The target is a PPC domain-containing protein from Bacillota.

Target sequence: MFFHKFGDTYAIRLERGEELAASLKELCVTERVRLGTLSGLGAMDHVVVGVYDLAEKRFCPNVFDEPLEMTGLEGSVTEREGEPYLHIHASFGRADGSVIGGHLSEARVSATAELFLRALAGRVGRVFDEETGLNLLDFRLEG

Starting minibinder: DDDYYDYFDDDSRDFYRRYQEFRRRMRERFGGDDDDYNYRLKDGWIYAYNRNGDFLDALQLYKQ

Predicted starting complex, target first:
């Protein structure tokens, strides 16, 4: 991936064959981004998205292996157990113009992706919530 | 616990110190500010380029 920092914001270009979540985590580790917001678009050829089943406390993944236009990506970077924690939702246009999406588990770049990461000052953690089975935002640092 | 690596702890990450030294060397040798360089992360390496796209230097951050 290529990147350039402009003030608090990274302009990012993902290369063909790169996996979006792993690449963004690598950038956050390298640049020490502890808190931030993500947006972007691009072309994908393999996507795993899902909807959380609250009753069963699991994600229900859907796998798409086809040409896809990532029409939107929204995400956050926080920290959990000493590492970046990415939470990403995205939408994808299919060749017929239908849209699929949800909670993003993985996306492989087929041509290019354009991402922006805005780094914020401070820290926000994650805490596991037994009732939902989810890692929720935790504003309590150090007790 | 002792089963995870804290990526944000400066005292525990040798590659971060090497990366900051690499950034400092870039400024000393080629001038400008940190925001005057384009970077590529690939296969555990970081590559630095000027605004014209000329390759300047690289550092291996980790293996793989």
């Amino acid at each position: 991936m290529f990147f350039h920092k402009f003030g608090d914001t990274y302009a990012i270009r993902l290369e063909r064959g790169e996996e979006l979540a792993a690449s963004l985590k690598e950038l956050c580790v390298t640049e020490r981004v502890r808190l931030g917001t993500l947006s972007g678009l691009g072309a994908m050829d393999h996507v795993v998205v899902g909807v959380y089943d609250l009753a069963e406390k699991r994600f229900c993944p859907n796998v798409f292996d086809e040409p896809l236009e990532m029409t939107g990506l929204e995400g956050s970077v926080t920290e959990r157990e000493g590492e970046p924690y990415l939470h990403i939702h995205a939408s994808f246009g299919r060749a017929d113009g239908s849209v699929i999406g949800g909670h993003l588990s993985e996306a492989r770049v087929s041509a290019t992706a354009e991402l922006f990461l805005r780094a914020l000052a401070g820290r926000v953690g994650r805490v596991f919530d037994e009732e939902t089975g989810l890692n929720l935002l935790d504003f309590r640092l150090e007790g | 616990d002792d089963d995870y690596y804290d990526y944000f702890d400066d005292d525990s990450r040798d590659f971060y110190r090497r990366y900051q030294e690499f950034r400092r060397r870039m400024r000393e040798r080629f001038g400008g500010d940190d925001d005057d360089y384009n970077y590529r992360l690939k296969d555990g390496w970081i590559y630095a380029y000027n605004r014209n796209g000329d390759f300047l230097d690289a550092l291996q951050l980790y293996k793989q």

Every structure and binding effect here is a computed prediction, not a measurement.

Problem: The binder's Leu41 pairs its backbone with target Met1 and packs against Met1, Phe3, Leu27 and Thr30. What does Leu41Glu do?

Solution: The variant ranks far lower, so the starting design remains the incumbent. No reliable pose emerges, probably because burying a charge among these mostly nonpolar residues is costly.

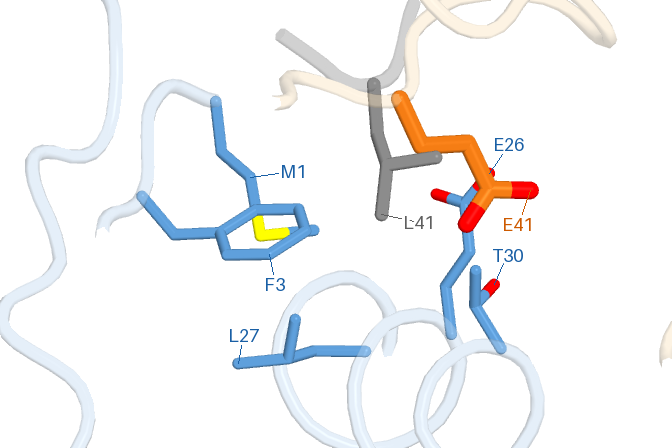
Leu41Glu, overlaid on the earlier pose by Met1, Phe3, Leu27 and Thr30, with the old side chain gray, the new orange and target residues blue. Throughout, dashed lines are the polar contacts of just the one model drawn; only those that persist from model to model count as bonds in the text.

Problem: Binder Tyr7 rests on target Val29 and Glu83, while binder Asn38 hydrogen-bonds to target His4. How do Tyr7Gln and Asn38His fare alongside Leu41Met?

Solution: They rank worse. Met41 keeps leucine's contacts, but Gln7 only grazes the target, and His38 touches His4 without the hydrogen bond. Either loss could be responsible.

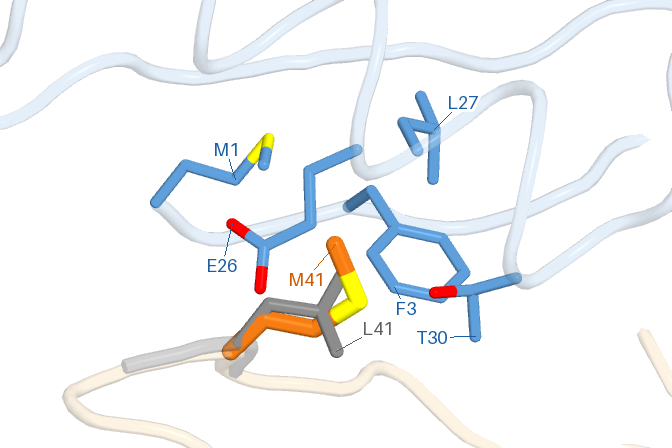
Leu41Met beside target Met1, Phe3, Glu26, Leu27 and Thr30.

Problem: Ser12, in the binder's first helix, has no lasting contact with the target. What comes of Ser12His?

Solution: This design is superior by the score and becomes the incumbent. His12 just brushes target Val29, while binder Asp6 ends up near the like-charged target Glu79. These contacts do not readily explain the gain.

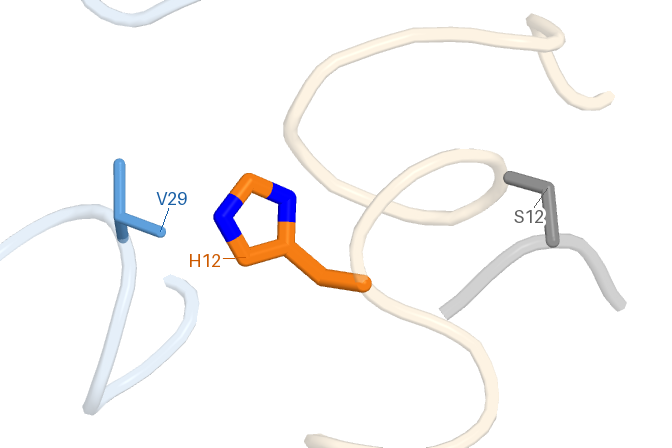
Ser12His near target Val29, with the old binder overlaid on the new pose.

Problem: Binder Tyr7 now lies against target Lys25, Val29, Glu83 and Pro84, and shares a backbone hydrogen bond with Gly82. What happens with Tyr7Gly?

Solution: Binding is predicted to be weaker. Gly7 keeps only a faint contact with Gly82. Removing the ring likely costs packing, and glycine may also loosen the helix.

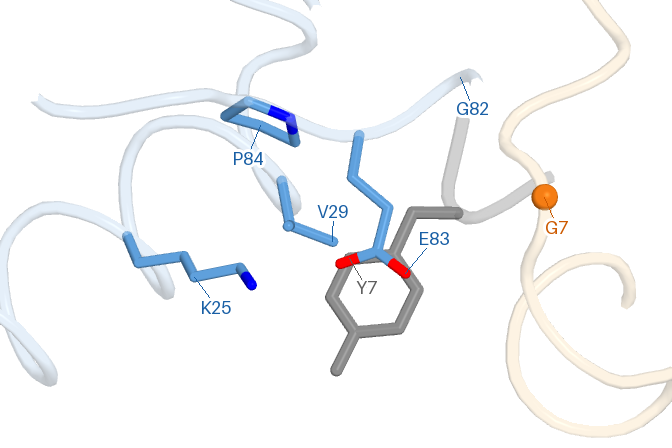
Tyr7Gly beside target Lys25, Val29, Gly82, Glu83 and Pro84.

Problem: Binder Tyr19 contacts target Thr30 and hydrogen-bonds to Glu31. In the binder's loops, Tyr37's backbone bonds to target His4, which binder Arg51 also touches. What about Tyr19Lys, Tyr37Gln and Arg51Thr?

Solution: The trio ranks lower. Lys19 forms a salt bridge with Glu31 and bonds to Thr30's backbone, Gln37 keeps its backbone bond, and Thr51 scarcely reaches His4. Perhaps the new polar contacts cannot repay the lost rings.

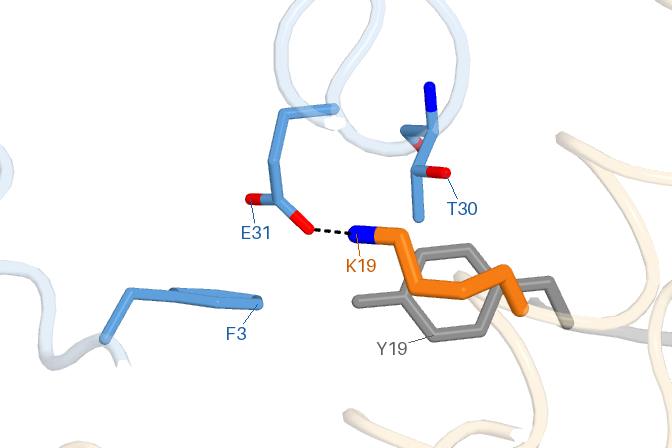
Tyr19Lys beside target Phe3, Thr30 and Glu31.

Problem: Phe8, on the binder's first helix, nestles among target Arg32, Val33, Arg34, Glu79, Gly82, Glu83 and Pro84. How does Phe8Tyr compare?

Solution: It is inferior by the score. Tyr8 merely skims Gly82, and binder Tyr7 loses its backbone bond there. The site may have no room for the added hydroxyl.

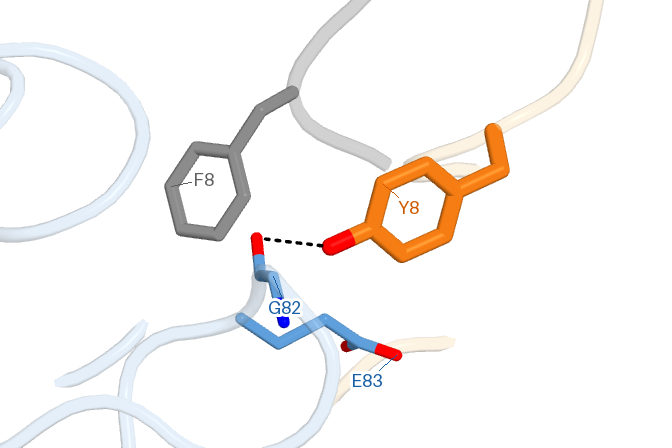
Phe8Tyr near target Gly82 and Glu83, with the old binder overlaid on the new pose.

Problem: Binder Asp11 has no steady partner, Phe15 leans on target Thr30, and binder Asn38 bonds to target His4. What follows from Asp11Arg, Phe15Leu and Asn38Ser?

Solution: The variant is predicted to bind more tightly, and all three substitutions join the incumbent. Arg11 forms a salt bridge with target Glu83, bonds to Glu81's backbone and packs against Gly82. Ser38 keeps the His4 bond, while Leu15 makes little contact. Elsewhere, binder Asp6, His12 and Tyr16 gain polar links to target Arg34, Glu83 and Arg32, respectively, as binder Tyr7 largely disengages. A positive charge plausibly suits this acidic stretch, though the round isolates no single substitution.

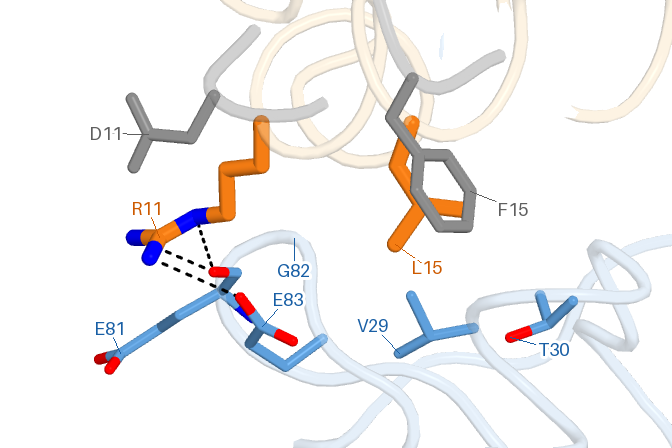
Asp11Arg and Phe15Leu beside target Val29, Thr30, Glu81, Gly82 and Glu83.

Problem: Tyr49, on the binder's second strand, sits against target Phe2. Does Tyr49Ser change anything?

Solution: The rank is about the same, and the incumbent stays. Ser49 loses the contact, which suggests that this packing contributes little.

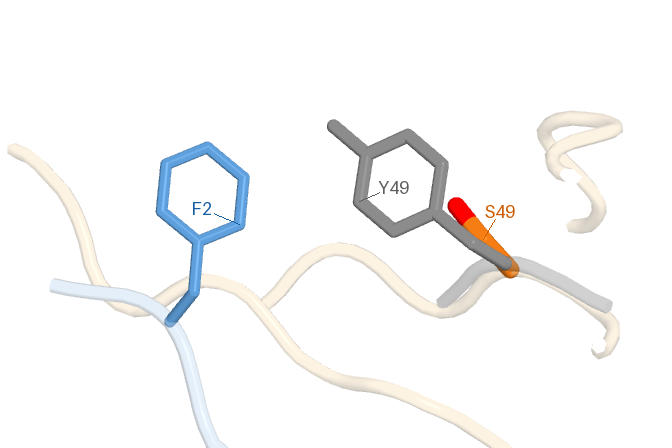
Tyr49Ser beside target Phe2.

Problem: Binder Asp6 forms a salt bridge with target Arg34, while binder Ser38 and Tyr62 hydrogen-bond to target His4 and Glu26, respectively. Where do Asp6Asn, Ser38Glu and Tyr62Arg lead?

Solution: The design ranks far worse. Asn6 loses the bridge, Glu38 finds no stable partner, and Arg62 hardly reaches Glu26. Binder Asp35 and Arg51 also release His4. These losses probably add up.

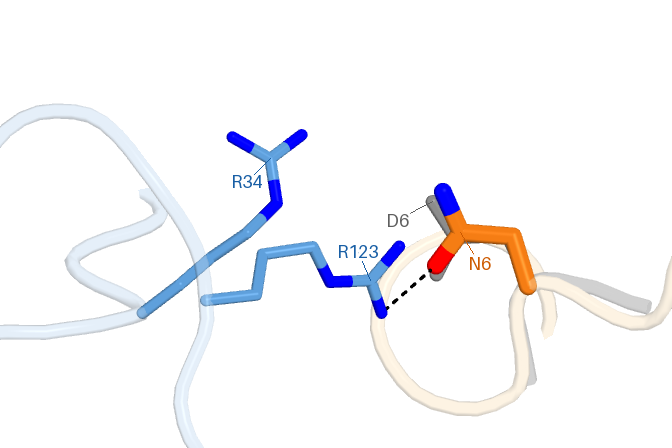
Asp6Asn with target Arg34 and Arg123.

Problem: Binder Phe8 and Tyr16 both touch target Arg32, and binder Leu41 fills its nonpolar patch. What is the effect of Phe8Leu, Tyr16Trp and Leu41Tyr?

Solution: Predicted binding weakens. Leu8 only grazes target Gly82, Trp16 meets target Glu31 and Arg32 without tyrosine's hydrogen bond, and Tyr41 loses target Phe3, Leu27 and Thr30. Shape appears to matter as well as hydrophobicity.

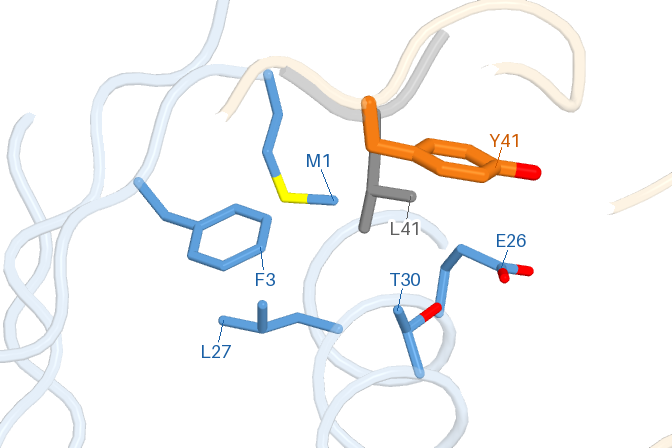
Leu41Tyr beside target Met1, Phe3, Glu26, Leu27 and Thr30.

Problem: Asp36, in a binder loop, lightly touches target His4. How does Asp36Val do?

Solution: It ranks lower. Val36 has no steady contact, and its neighbor Asp35 loses a backbone bond to His4. The branched valine may alter the loop's shape.

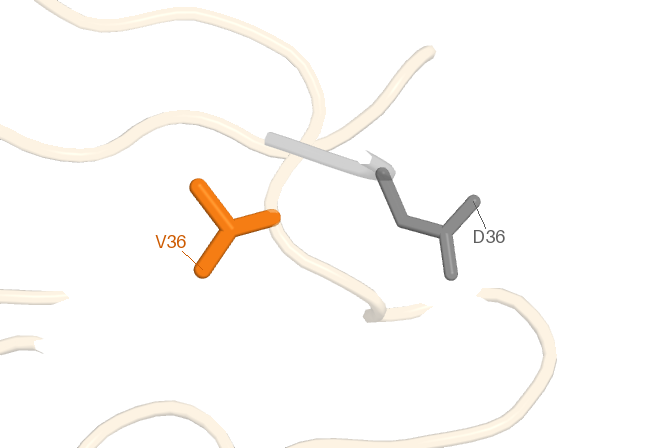
Asp36Val, with the old binder overlaid on the new pose and no target residue close enough to draw.

Problem: Binder Phe8 and Arg11 share target Gly82 and Glu83, while binder Ser38 bonds to target His4. What do Phe8Ser, Arg11Lys and Ser38Val bring?

Solution: The result is far inferior by the score. Lys11 retains only the Glu83 salt bridge, Ser8 loses nearly all the ring's packing, and Val38 has no hydroxyl to offer His4. Each may contribute.

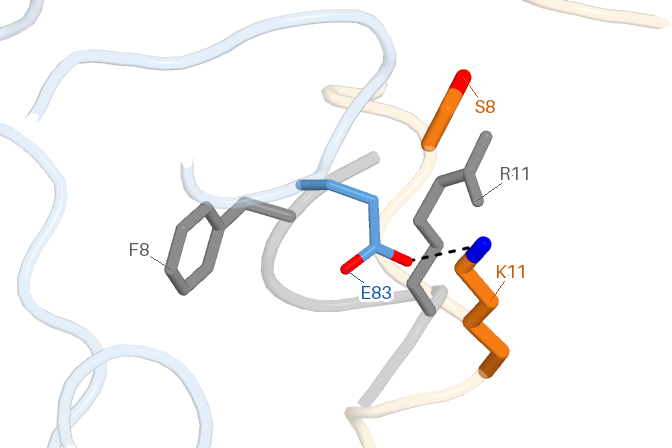
Phe8Ser and Arg11Lys near target Glu83, with the old binder overlaid on the new pose.

Problem: Binder Asp35 bonds through its backbone to target His4 and rests against Lys5. What does Asp35Ala do?

Solution: The rank is essentially unchanged, so the incumbent stands. Ala35 loses the Lys5 contact but keeps the backbone bond, seemingly the more important interaction.

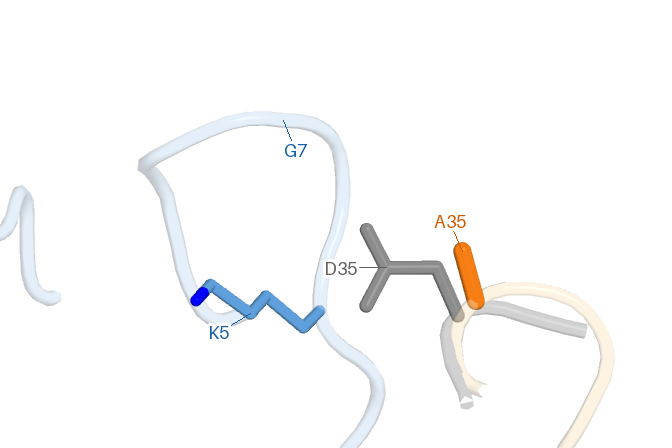
Asp35Ala beside target Lys5 and Gly7.

Problem: Binder Tyr4, in a loop, touches target Glu142. Binder Tyr7 skims target Gly82, and binder Arg11 pairs with target Glu83. How about Tyr4Trp, Tyr7Arg and Arg11Tyr?

Solution: This combination ranks worse. The pose shifts, Trp4 lands on target Pro84, and neither Arg7 nor Tyr11 holds a contact. Losing the Glu83 salt bridge is one plausible cause.

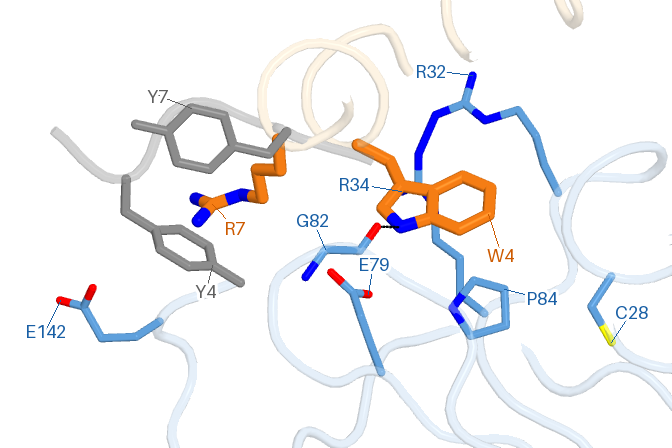
Tyr4Trp and Tyr7Arg with target Arg32, Arg34, Gly82, Pro84 and Glu142, the old binder overlaid on the new pose.

Problem: Back at binder Asp35, next to target His4 and Lys5, what does the longer side chain of Asp35Glu change?

Solution: The variant ranks about level and is not kept. Glu35 preserves both contacts and adds a hydrogen bond to target Gly7's backbone, apparently with little net benefit.

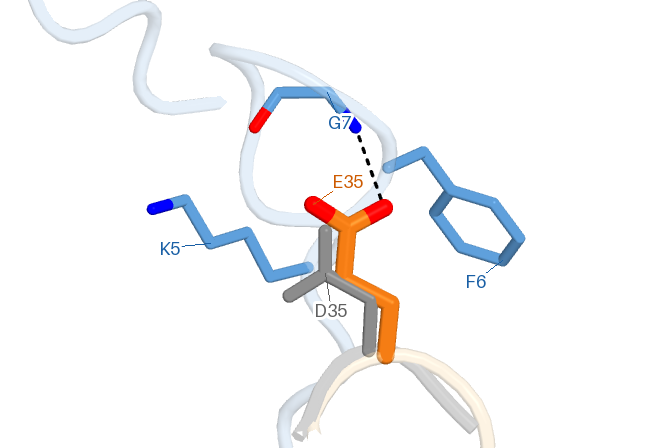
Asp35Glu beside target Lys5, Phe6 and Gly7.

Problem: Binder Arg51 leans on target His4. What happens when Arg51Glu reverses its charge?

Solution: Predicted binding is much the same, and the incumbent stays. Glu51 has no lasting contact, so this loop position seems peripheral.

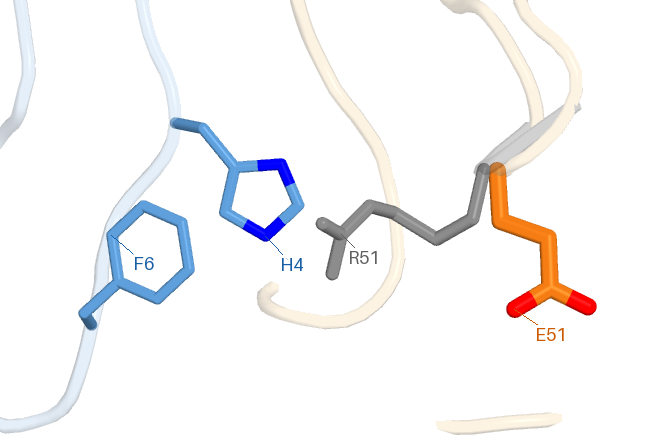
Arg51Glu beside target His4 and Phe6.

Problem: Binder Arg11 engages target Glu83, binder Tyr39 pairs backbones and packs with target Phe3, and binder Tyr49 touches target Phe2. How do Arg11Thr, Tyr39Gln and Tyr49Gly fare?

Solution: They rank far lower, with no trustworthy pose to inspect. Helix and strand contacts may be weakened together, and glycine could destabilize the binder's sheet.

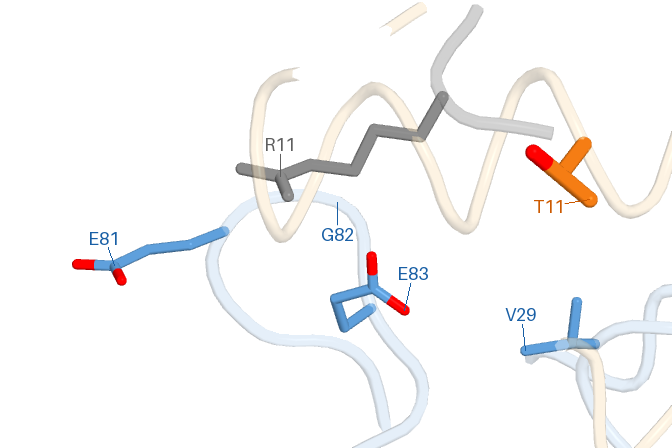
Arg11Thr, overlaid on the earlier pose by target Val29, Glu81, Gly82 and Glu83.

Problem: Binder Tyr4 meets target Glu142, binder Leu15 brushes target Val29 and Thr30, and binder Leu41 occupies its nonpolar patch. What comes of Tyr4Trp, Leu15Ile and Leu41Ala?

Solution: The variant is predicted to bind more weakly. In a shifted pose, Ile15 packs against Val29, Trp4 has no steady partner, and Ala41 retains only target Met1. Alanine is probably too small for the patch, though its effect is not isolated.

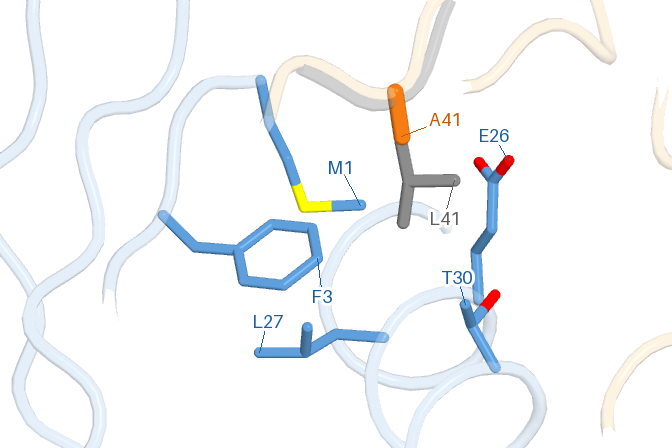
Leu41Ala beside target Met1, Phe3, Glu26, Leu27 and Thr30.

The best design carries Asp11Arg, Ser12His, Phe15Leu and Asn38Ser, and ranks far higher than the start: DDDYYDYFDDRHRDLYRRYQEFRRRMRERFGGDDDDYSYRLKDGWIYAYNRNGDFLDALQLYKQ

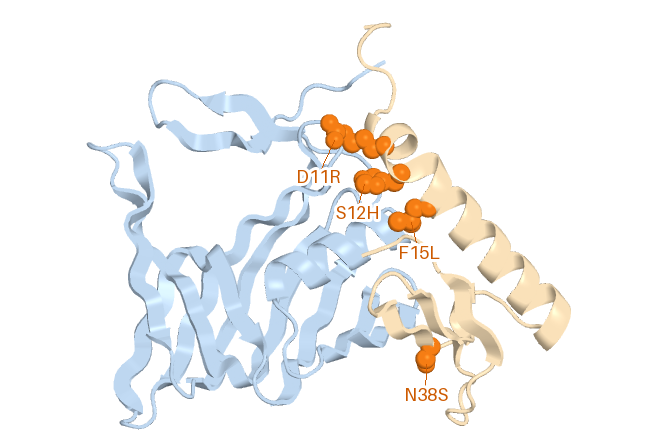
The final complex, with the target pale blue, the binder pale orange and changed side chains as orange spheres.

The predictions favor a binder that holds this target with both a strand and a helix. On the strand, Tyr39 and Leu41 pair backbones with target Phe3 and Met1. Position 41 appears to need a leucine-sized nonpolar side chain, and position 38 a small hydrogen-bonding partner for target His4.

On the helix, they favor phenylalanine at 8, histidine at 12 and probably arginine at 11, facing target Glu83. Binder Asp6 and Asp9 complement target Arg34 and Arg32, while binder Tyr19 and Arg23 engage target Glu31.

Binder positions 35, 49 and 51 tolerate the single substitutions tried. The predictions argue against a negative charge at 41, tyrosine at 8, glycine at 7, valine at 36, and giving up several polar contacts at once.